The target is the endoribonuclease YbeY from Dehalococcoides mccartyi: MILFRHMEINIIVKPPFKKLVSAQFLKKIASETLKAQAADPSSELGIVITGQEEIKELNCKYRQLDEPTDVLSFYMLEENPENLTAPDDFPTPPDEATHLGEVIISYPQAELQAGAAGHSVNHELAFLLIHGVLHLLGYDHHETAAEAVMKSHQDIAMKHIREILE

The starting design is a 72-residue minibinder: MSAAESDELFESGRKNFEIIRARKASRPNPGVFDRELWRLLFRGQSFLKRSRRYLSPRRLRELRRIYEELIQ

The binder lays its second helix across the target's strands, near N10, I12, V48 and E102. Its first helix meets a proline-rich target loop around F90 and P91, while the binder loop between those helices reaches a target helix carrying E53, E54 and E57. All structures and binding outcomes here are computed, and none comes from an experiment. Each variant is made from the current lead, the best design so far, and compared with it.

## R43L

Binder R43 rests against target P87 and F90 and hydrogen-bonds to the P87 backbone. Is predicted binding tighter, looser or the same with R43L?

Looser, and the complex can no longer be modelled with confidence. Leucine's side chain cannot donate a hydrogen bond, so the swap may remove a tether to the target loop.

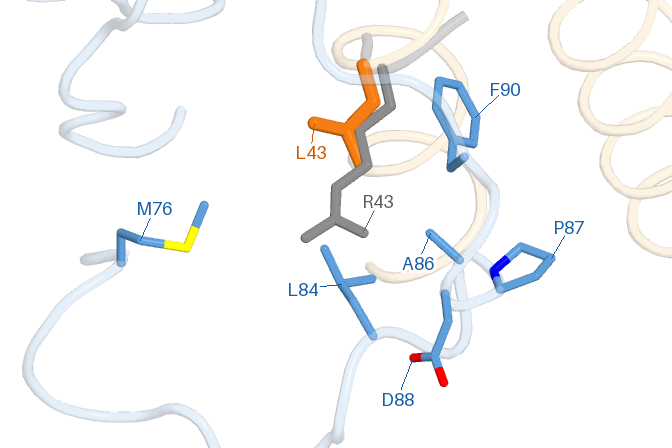
R43L near target P87, D88 and F90, with the old side chain in gray, the new one in orange and target residues in blue. Each close-up shows one of several predicted models, with close polar atoms joined by dashes; only those that persist from model to model count as bonds in the text.

## L40A/F47L

Binder L40 touches target P87, and binder F47 lies against target F90 and P91. Up, down or flat: where does predicted binding go with L40A/F47L?

Flat, so the lead stays. Neither smaller residue keeps a steady contact, and the binder's first helix loses some contact with target D89 and F90. The contacts do not explain why this costs so little.

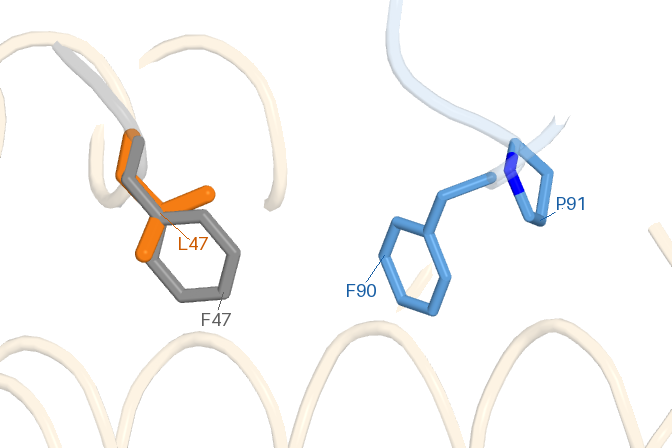
F47L beside target F90 and P91.

## F42L

Binder F42 sits on the target's strands, touching N10, I12, G46, I47, V48 and E102. Would F42L be preferred over the current lead?

Yes, it is predicted to bind better and becomes the lead. Leucine covers the same patch apart from target I47. A compact, branched side chain may settle onto this surface more easily than a rigid ring.

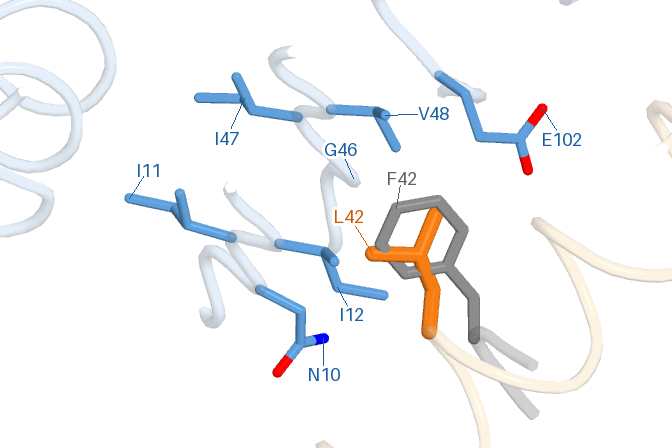
F42L among target N10, I12, G46, V48 and E102.

## I19L/Q72E

Binder I19 has no lasting contact, and binder Q72 only grazes target K14 and P15. What is the verdict on I19L/Q72E: tighter, looser or the same?

The same, by prediction, and neither swap is kept. L19 brushes target D88, while E72 stays as peripheral as the glutamine, probably too loosely placed to profit from the nearby lysine's charge.

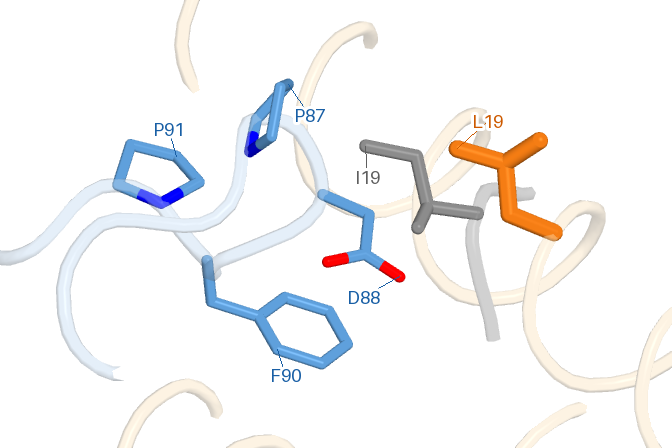
I19L near target P87, D88, F90 and P91.

## V32L

V32, in the binder loop, nestles against target E53 and E54. Does V32L send modelled binding up, down or nowhere?

Down. L32 touches target E57 instead, and the binder loses both the salt bridge from R27 to target E57 and the backbone hydrogen bond from G31 to target K14. In this design, the longer side chain seems to unseat the loop.

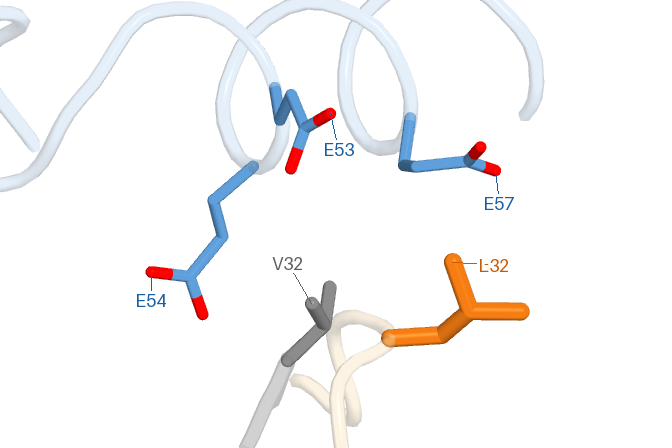
V32L beside target E53, E54 and E57.

## S12A/N16Q/S51H

Binder S12 skims target P91, binder N16 lies against target F90 and P91, and binder S51 has no steady partner. Would S12A/N16Q/S51H be favored over the lead?

Yes, predicted binding improves, and all three swaps carry forward. A12 settles on target P91, Q16 hydrogen-bonds to the target's D89 backbone, and H51 meets target P93. Together they appear to hold more of the proline-rich loop, though no single swap can take the credit.

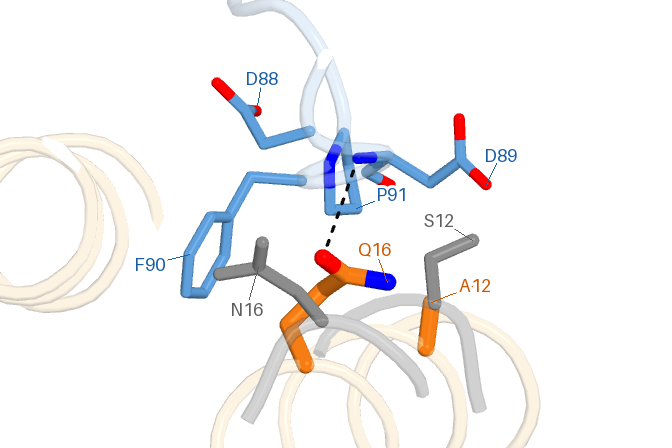
N16Q and S12A along target D88, D89, F90 and P91.

## V32I/L41Q/F47L

Binder V32 contacts target E53 and E54, binder L41 grazes target I12, and binder F47 covers target F90 and P91. Tighter, looser or unchanged with V32I/L41Q/F47L?

Looser, in the prediction. Q41 touches target I12 and L47 keeps the old partners, but I32 only brushes target E57. Binder R27 and G31 again lose their bonds, which suggests a disturbed loop, although the three swaps cannot be separated.

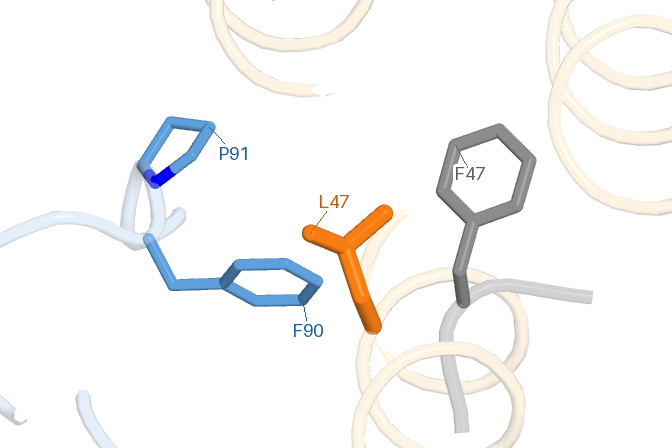
F47L against target F90 and P91.

## D34S

Binder D34, just before the second helix, makes only glancing contact with target L58. Is computed binding up, down or flat after D34S?

Down. Serine lightly touches target L58 and Y62, while binder R27 loses target E57 and binder V32 shifts from target E53 toward E57. Aspartate often stabilizes the start of a helix, so its value here may lie in shaping the binder.

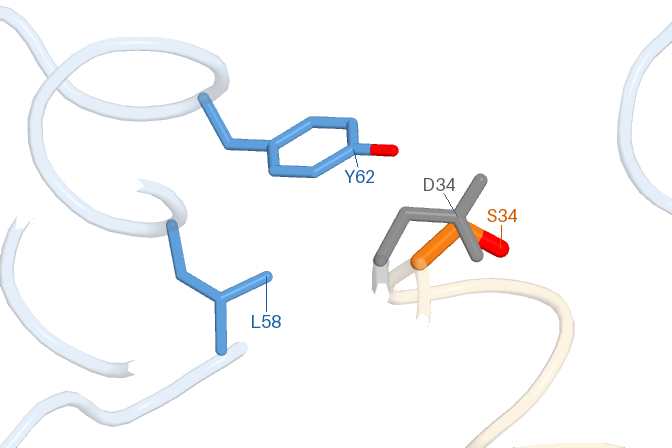
D34S near target L58 and Y62.

## L42A

Binder L42 contacts target N10, I12, G46, V48 and E102. Would the L42A variant engage the target better than the lead?

No, the lead is predicted to bind far better, and the variant has no reliable docked position. A lone methyl group probably leaves a hole in the middle of the interface.

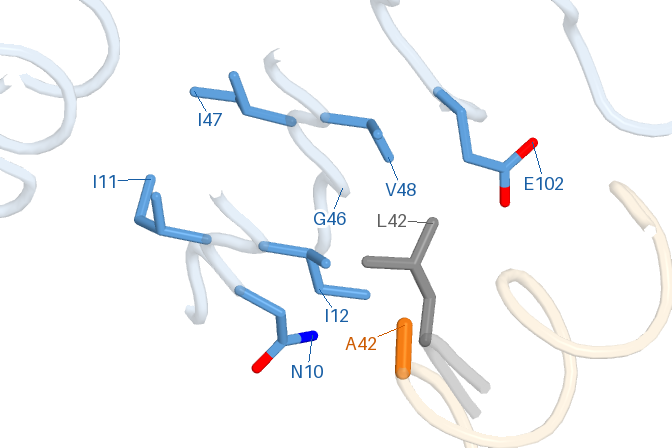
L42A facing target N10, I12, G46, V48 and E102.

## L9F/R39E/L42Y

Binder L9 touches target P91, and binder L42 sits on the strands. Binder R39 forms a salt bridge with target D88 and a hydrogen bond to the A86 backbone. Is L9F/R39E/L42Y tighter, looser or the same?

Predicted binding is far looser, with no trustworthy model of the complex. Glutamate could be repelled by the acidic target loop, and tyrosine could crowd the strands. Any of the three swaps may contribute.

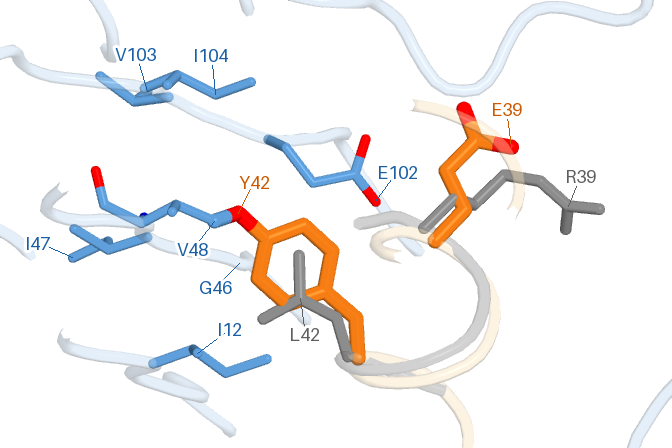
L42Y and R39E, with target I12, G46, V48, E102 and I104.

## L40M/L42F/R53M

Binder L40 skims target D88 and F90, binder L42 occupies the strand patch, and binder R53 has no regular contact. Up, down or flat for L40M/L42F/R53M?

Down, as modelled. The methionines make little or no contact. F42 touches more of the strands, adding target I11 and I47, but binder K49 loses its hydrogen bond to the target's I9 backbone. The result fits the earlier preference for leucine at 42, without isolating it.

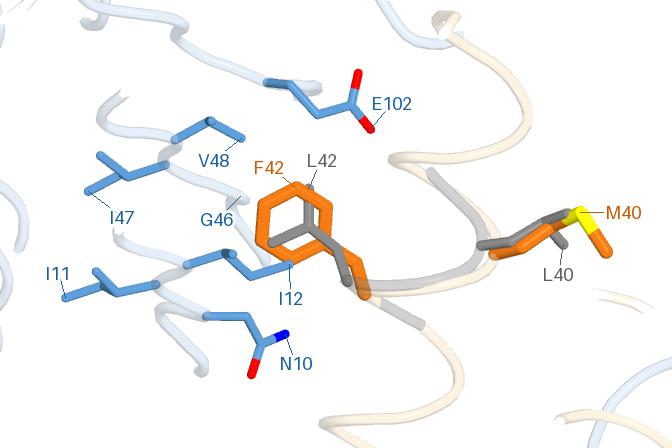
L42F and L40M, with target N10, I12, I47, V48 and E102.

## R35Y/W38L

Binder R35 lies against target Y62 and F74 and hydrogen-bonds to the Y75 backbone. Binder W38 spans target I12, K14, V48 and E54. Would R35Y/W38L be preferred over the lead?

Yes, it is expected to bind better and takes over as lead. Y35 contacts target Y62, F74 and M76 and hydrogen-bonds to E102, while L38 keeps only target V48. Binder R39 also gains a salt bridge to target D89. Tyrosine plausibly suits an aromatic patch with an acid at its edge, but the gain belongs to the pair.

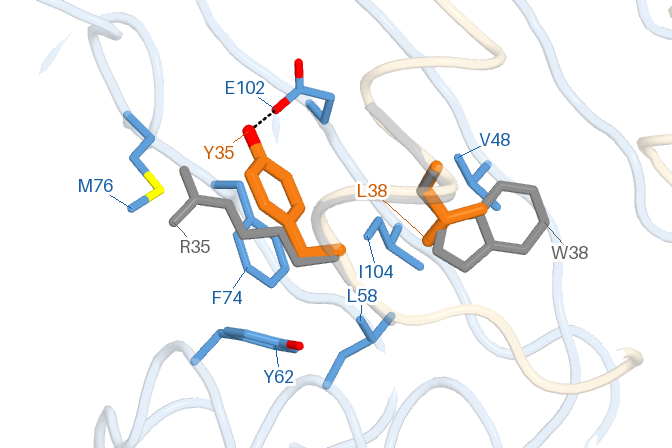
R35Y and W38L among target V48, Y62, F74, M76 and E102.

## I71V

I71, on the binder's third helix, brushes target K14, P15 and K18. Does I71V make predicted binding tighter, looser or no different?

No different, so isoleucine stays. Valine rests on target I12, and this edge of the interface seems to tolerate the loss of a methyl group.

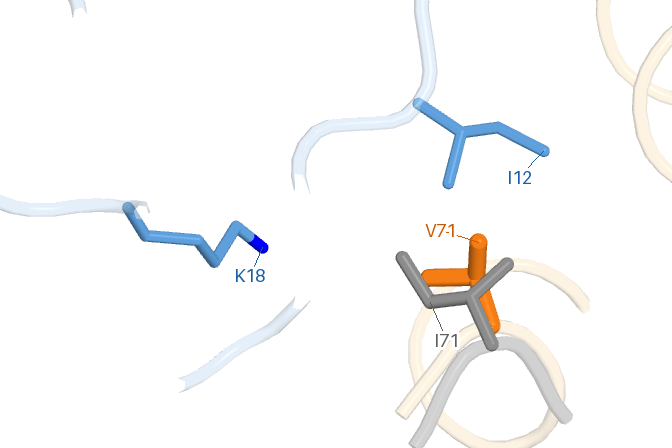
I71V near target I12 and K18.

## Y35P

Binder Y35 touches target Y62, F74 and M76, with its hydroxyl bonded to E102. Where does Y35P take computed binding: up, down or flat?

Down. Proline trades those partners for target K61, and binder R27 and G31 lose their bonds to the target. Losing the ring and hydroxyl, along with constraining the backbone, probably shifts how this end of the binder sits.

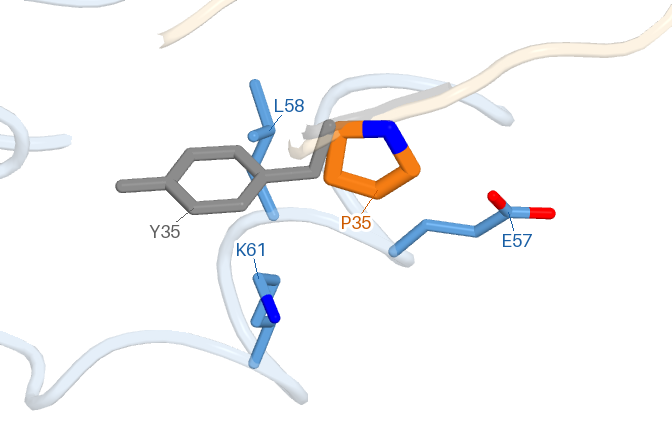
Y35P near target E57, L58 and K61, with the old binder laid onto the new pose.

## Y35F/Q45E/S46E

Binder Y35 hydrogen-bonds to target E102 from the aromatic patch. Binder Q45 touches target N10 and bonds to the I11 backbone, while binder S46 grazes target E8, N10 and E44. Would Y35F/Q45E/S46E be chosen over the lead?

No, the lead is predicted to bind much better, and the variant's placement is uncertain. Phenylalanine lacks the hydroxyl, and the glutamates bring negative charge toward target E8 and E44. Either could hurt, and this variant cannot tell them apart.

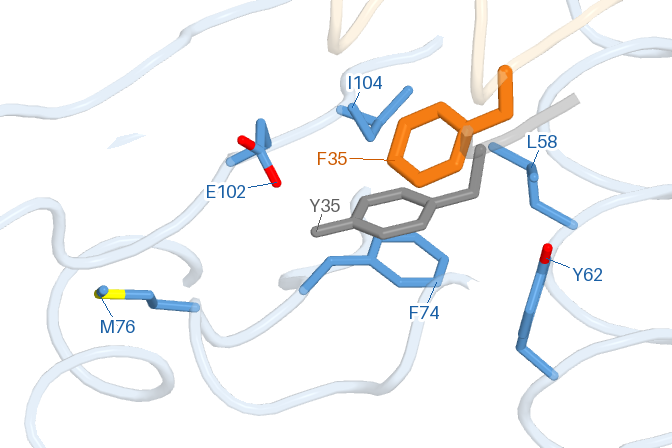
Y35F among target Y62, F74, M76 and E102.

## R50M

Binder R50 lies along target E8 and P93, forms salt bridges with E44 and D95, and hydrogen-bonds to the D95 backbone. What is the call on R50M: tighter, looser or the same?

Far looser, by prediction. Methionine still touches target E8 and P93 but makes none of the polar bonds, and binder R39 and H51 also lose bonds to the target loop. Arginine's charged tip appears to matter greatly in this acidic corner.

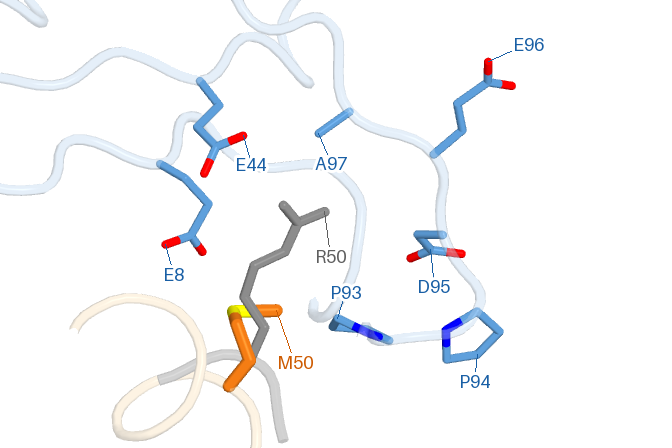
R50M among target E8, E44, P93 and D95.

## L42M

Binder L42 now rests on target N10, I11, I12, G46 and V48. Is modelled binding up, down or flat with L42M?

Sharply down. Methionine exchanges target N10 and I11 for I47 and E102, and binder R39 loses its salt bridge to target D89. Since methionine is also hydrophobic and similar in size, leucine's branched shape is the likely advantage.

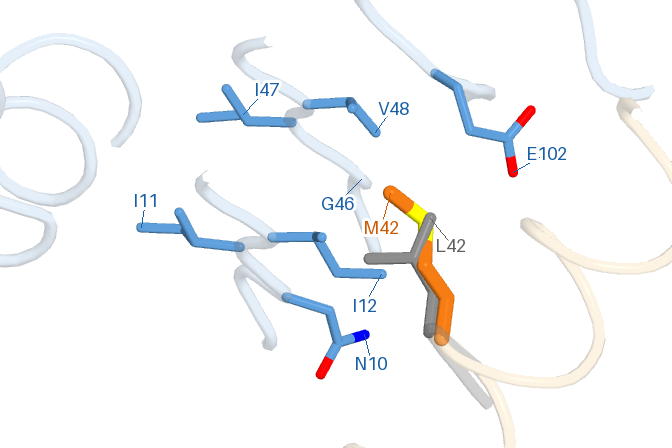
L42M among target N10, I11, I12, I47, V48 and E102.

## V32L/Y67H

Binder V32 sits against target E53 and E54, and binder Y67 lightly touches target I11 and I12. Would V32L/Y67H be preferred over the lead?

No, neither is predicted to bind better, and the lead stays. H67 has no steady contact. This time L32 keeps valine's partners and the loop's bonds survive, so leucine's effect seems to depend on the rest of the binder.

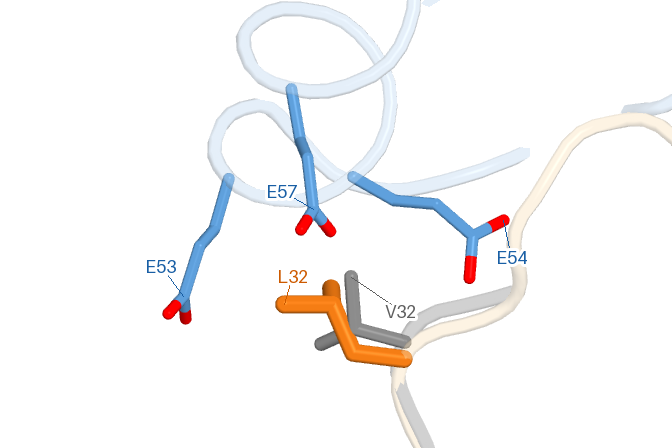
V32L next to target E53, E54 and E57.

## V32Y

Binder V32 still contacts target E53 and E54. Is predicted binding tighter, looser or the same with V32Y?

Looser. Tyrosine only skims target E57, and binder R27, G31 and F33 lose their bonds to target E57, K14 and E54, respectively. The ring is probably too bulky for the loop to stay seated.

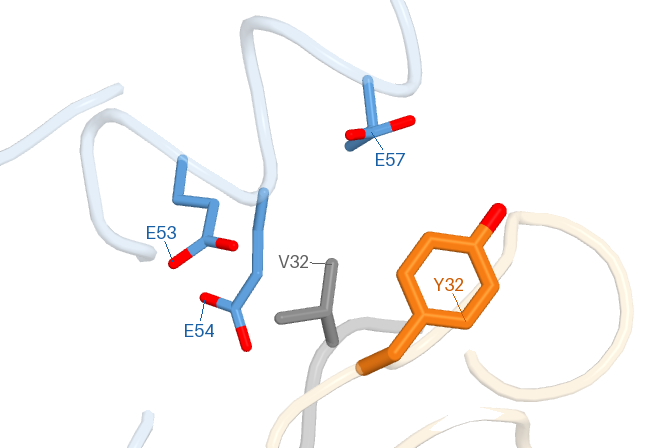
V32Y near target E53, E54 and E57.

## What this target wants

The best design overall carries S12A/N16Q/R35Y/W38L/F42L/S51H: MSAAESDELFEAGRKQFEIIRARKASRPNPGVFDYELLRLLLRGQSFLKRHRRYLSPRRLRELRRIYEELIQ

It is predicted to bind far better than the start, and its interface is modelled with confidence.

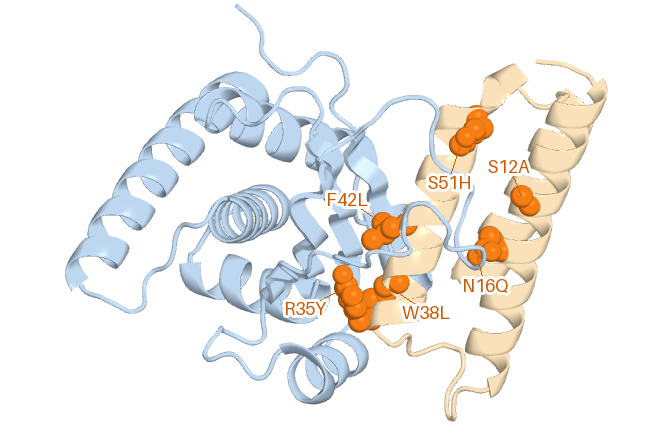
The final complex, with the target in pale blue, the binder in pale orange and side chains that differ from the start as orange spheres.

The predictions favor a binder anchored by its second helix. Binder position 42 does best with leucine on the target's strands, where alanine and methionine fare far worse and phenylalanine also falls short. Tyrosine at 35, introduced together with leucine at 38, suits target Y62 and F74 and offers a hydroxyl to E102.

Around that center, the models favor positive charge facing the target's acids, most clearly binder R50 near target E44 and D95. Binder R43 is also worth keeping and, like R39, pairs with target D89. Binder A12, Q16 and H51 help as a group along the proline-rich loop, while V32 and D34 appear to keep the binder's own loop seated.

The swaps to avoid, on these predictions, are those that replace R43 or R50 with hydrophobic residues, put proline at 35 or put a bulky ring at 32. New glutamates facing the acidic surface are also suspect, though they appear only alongside other swaps.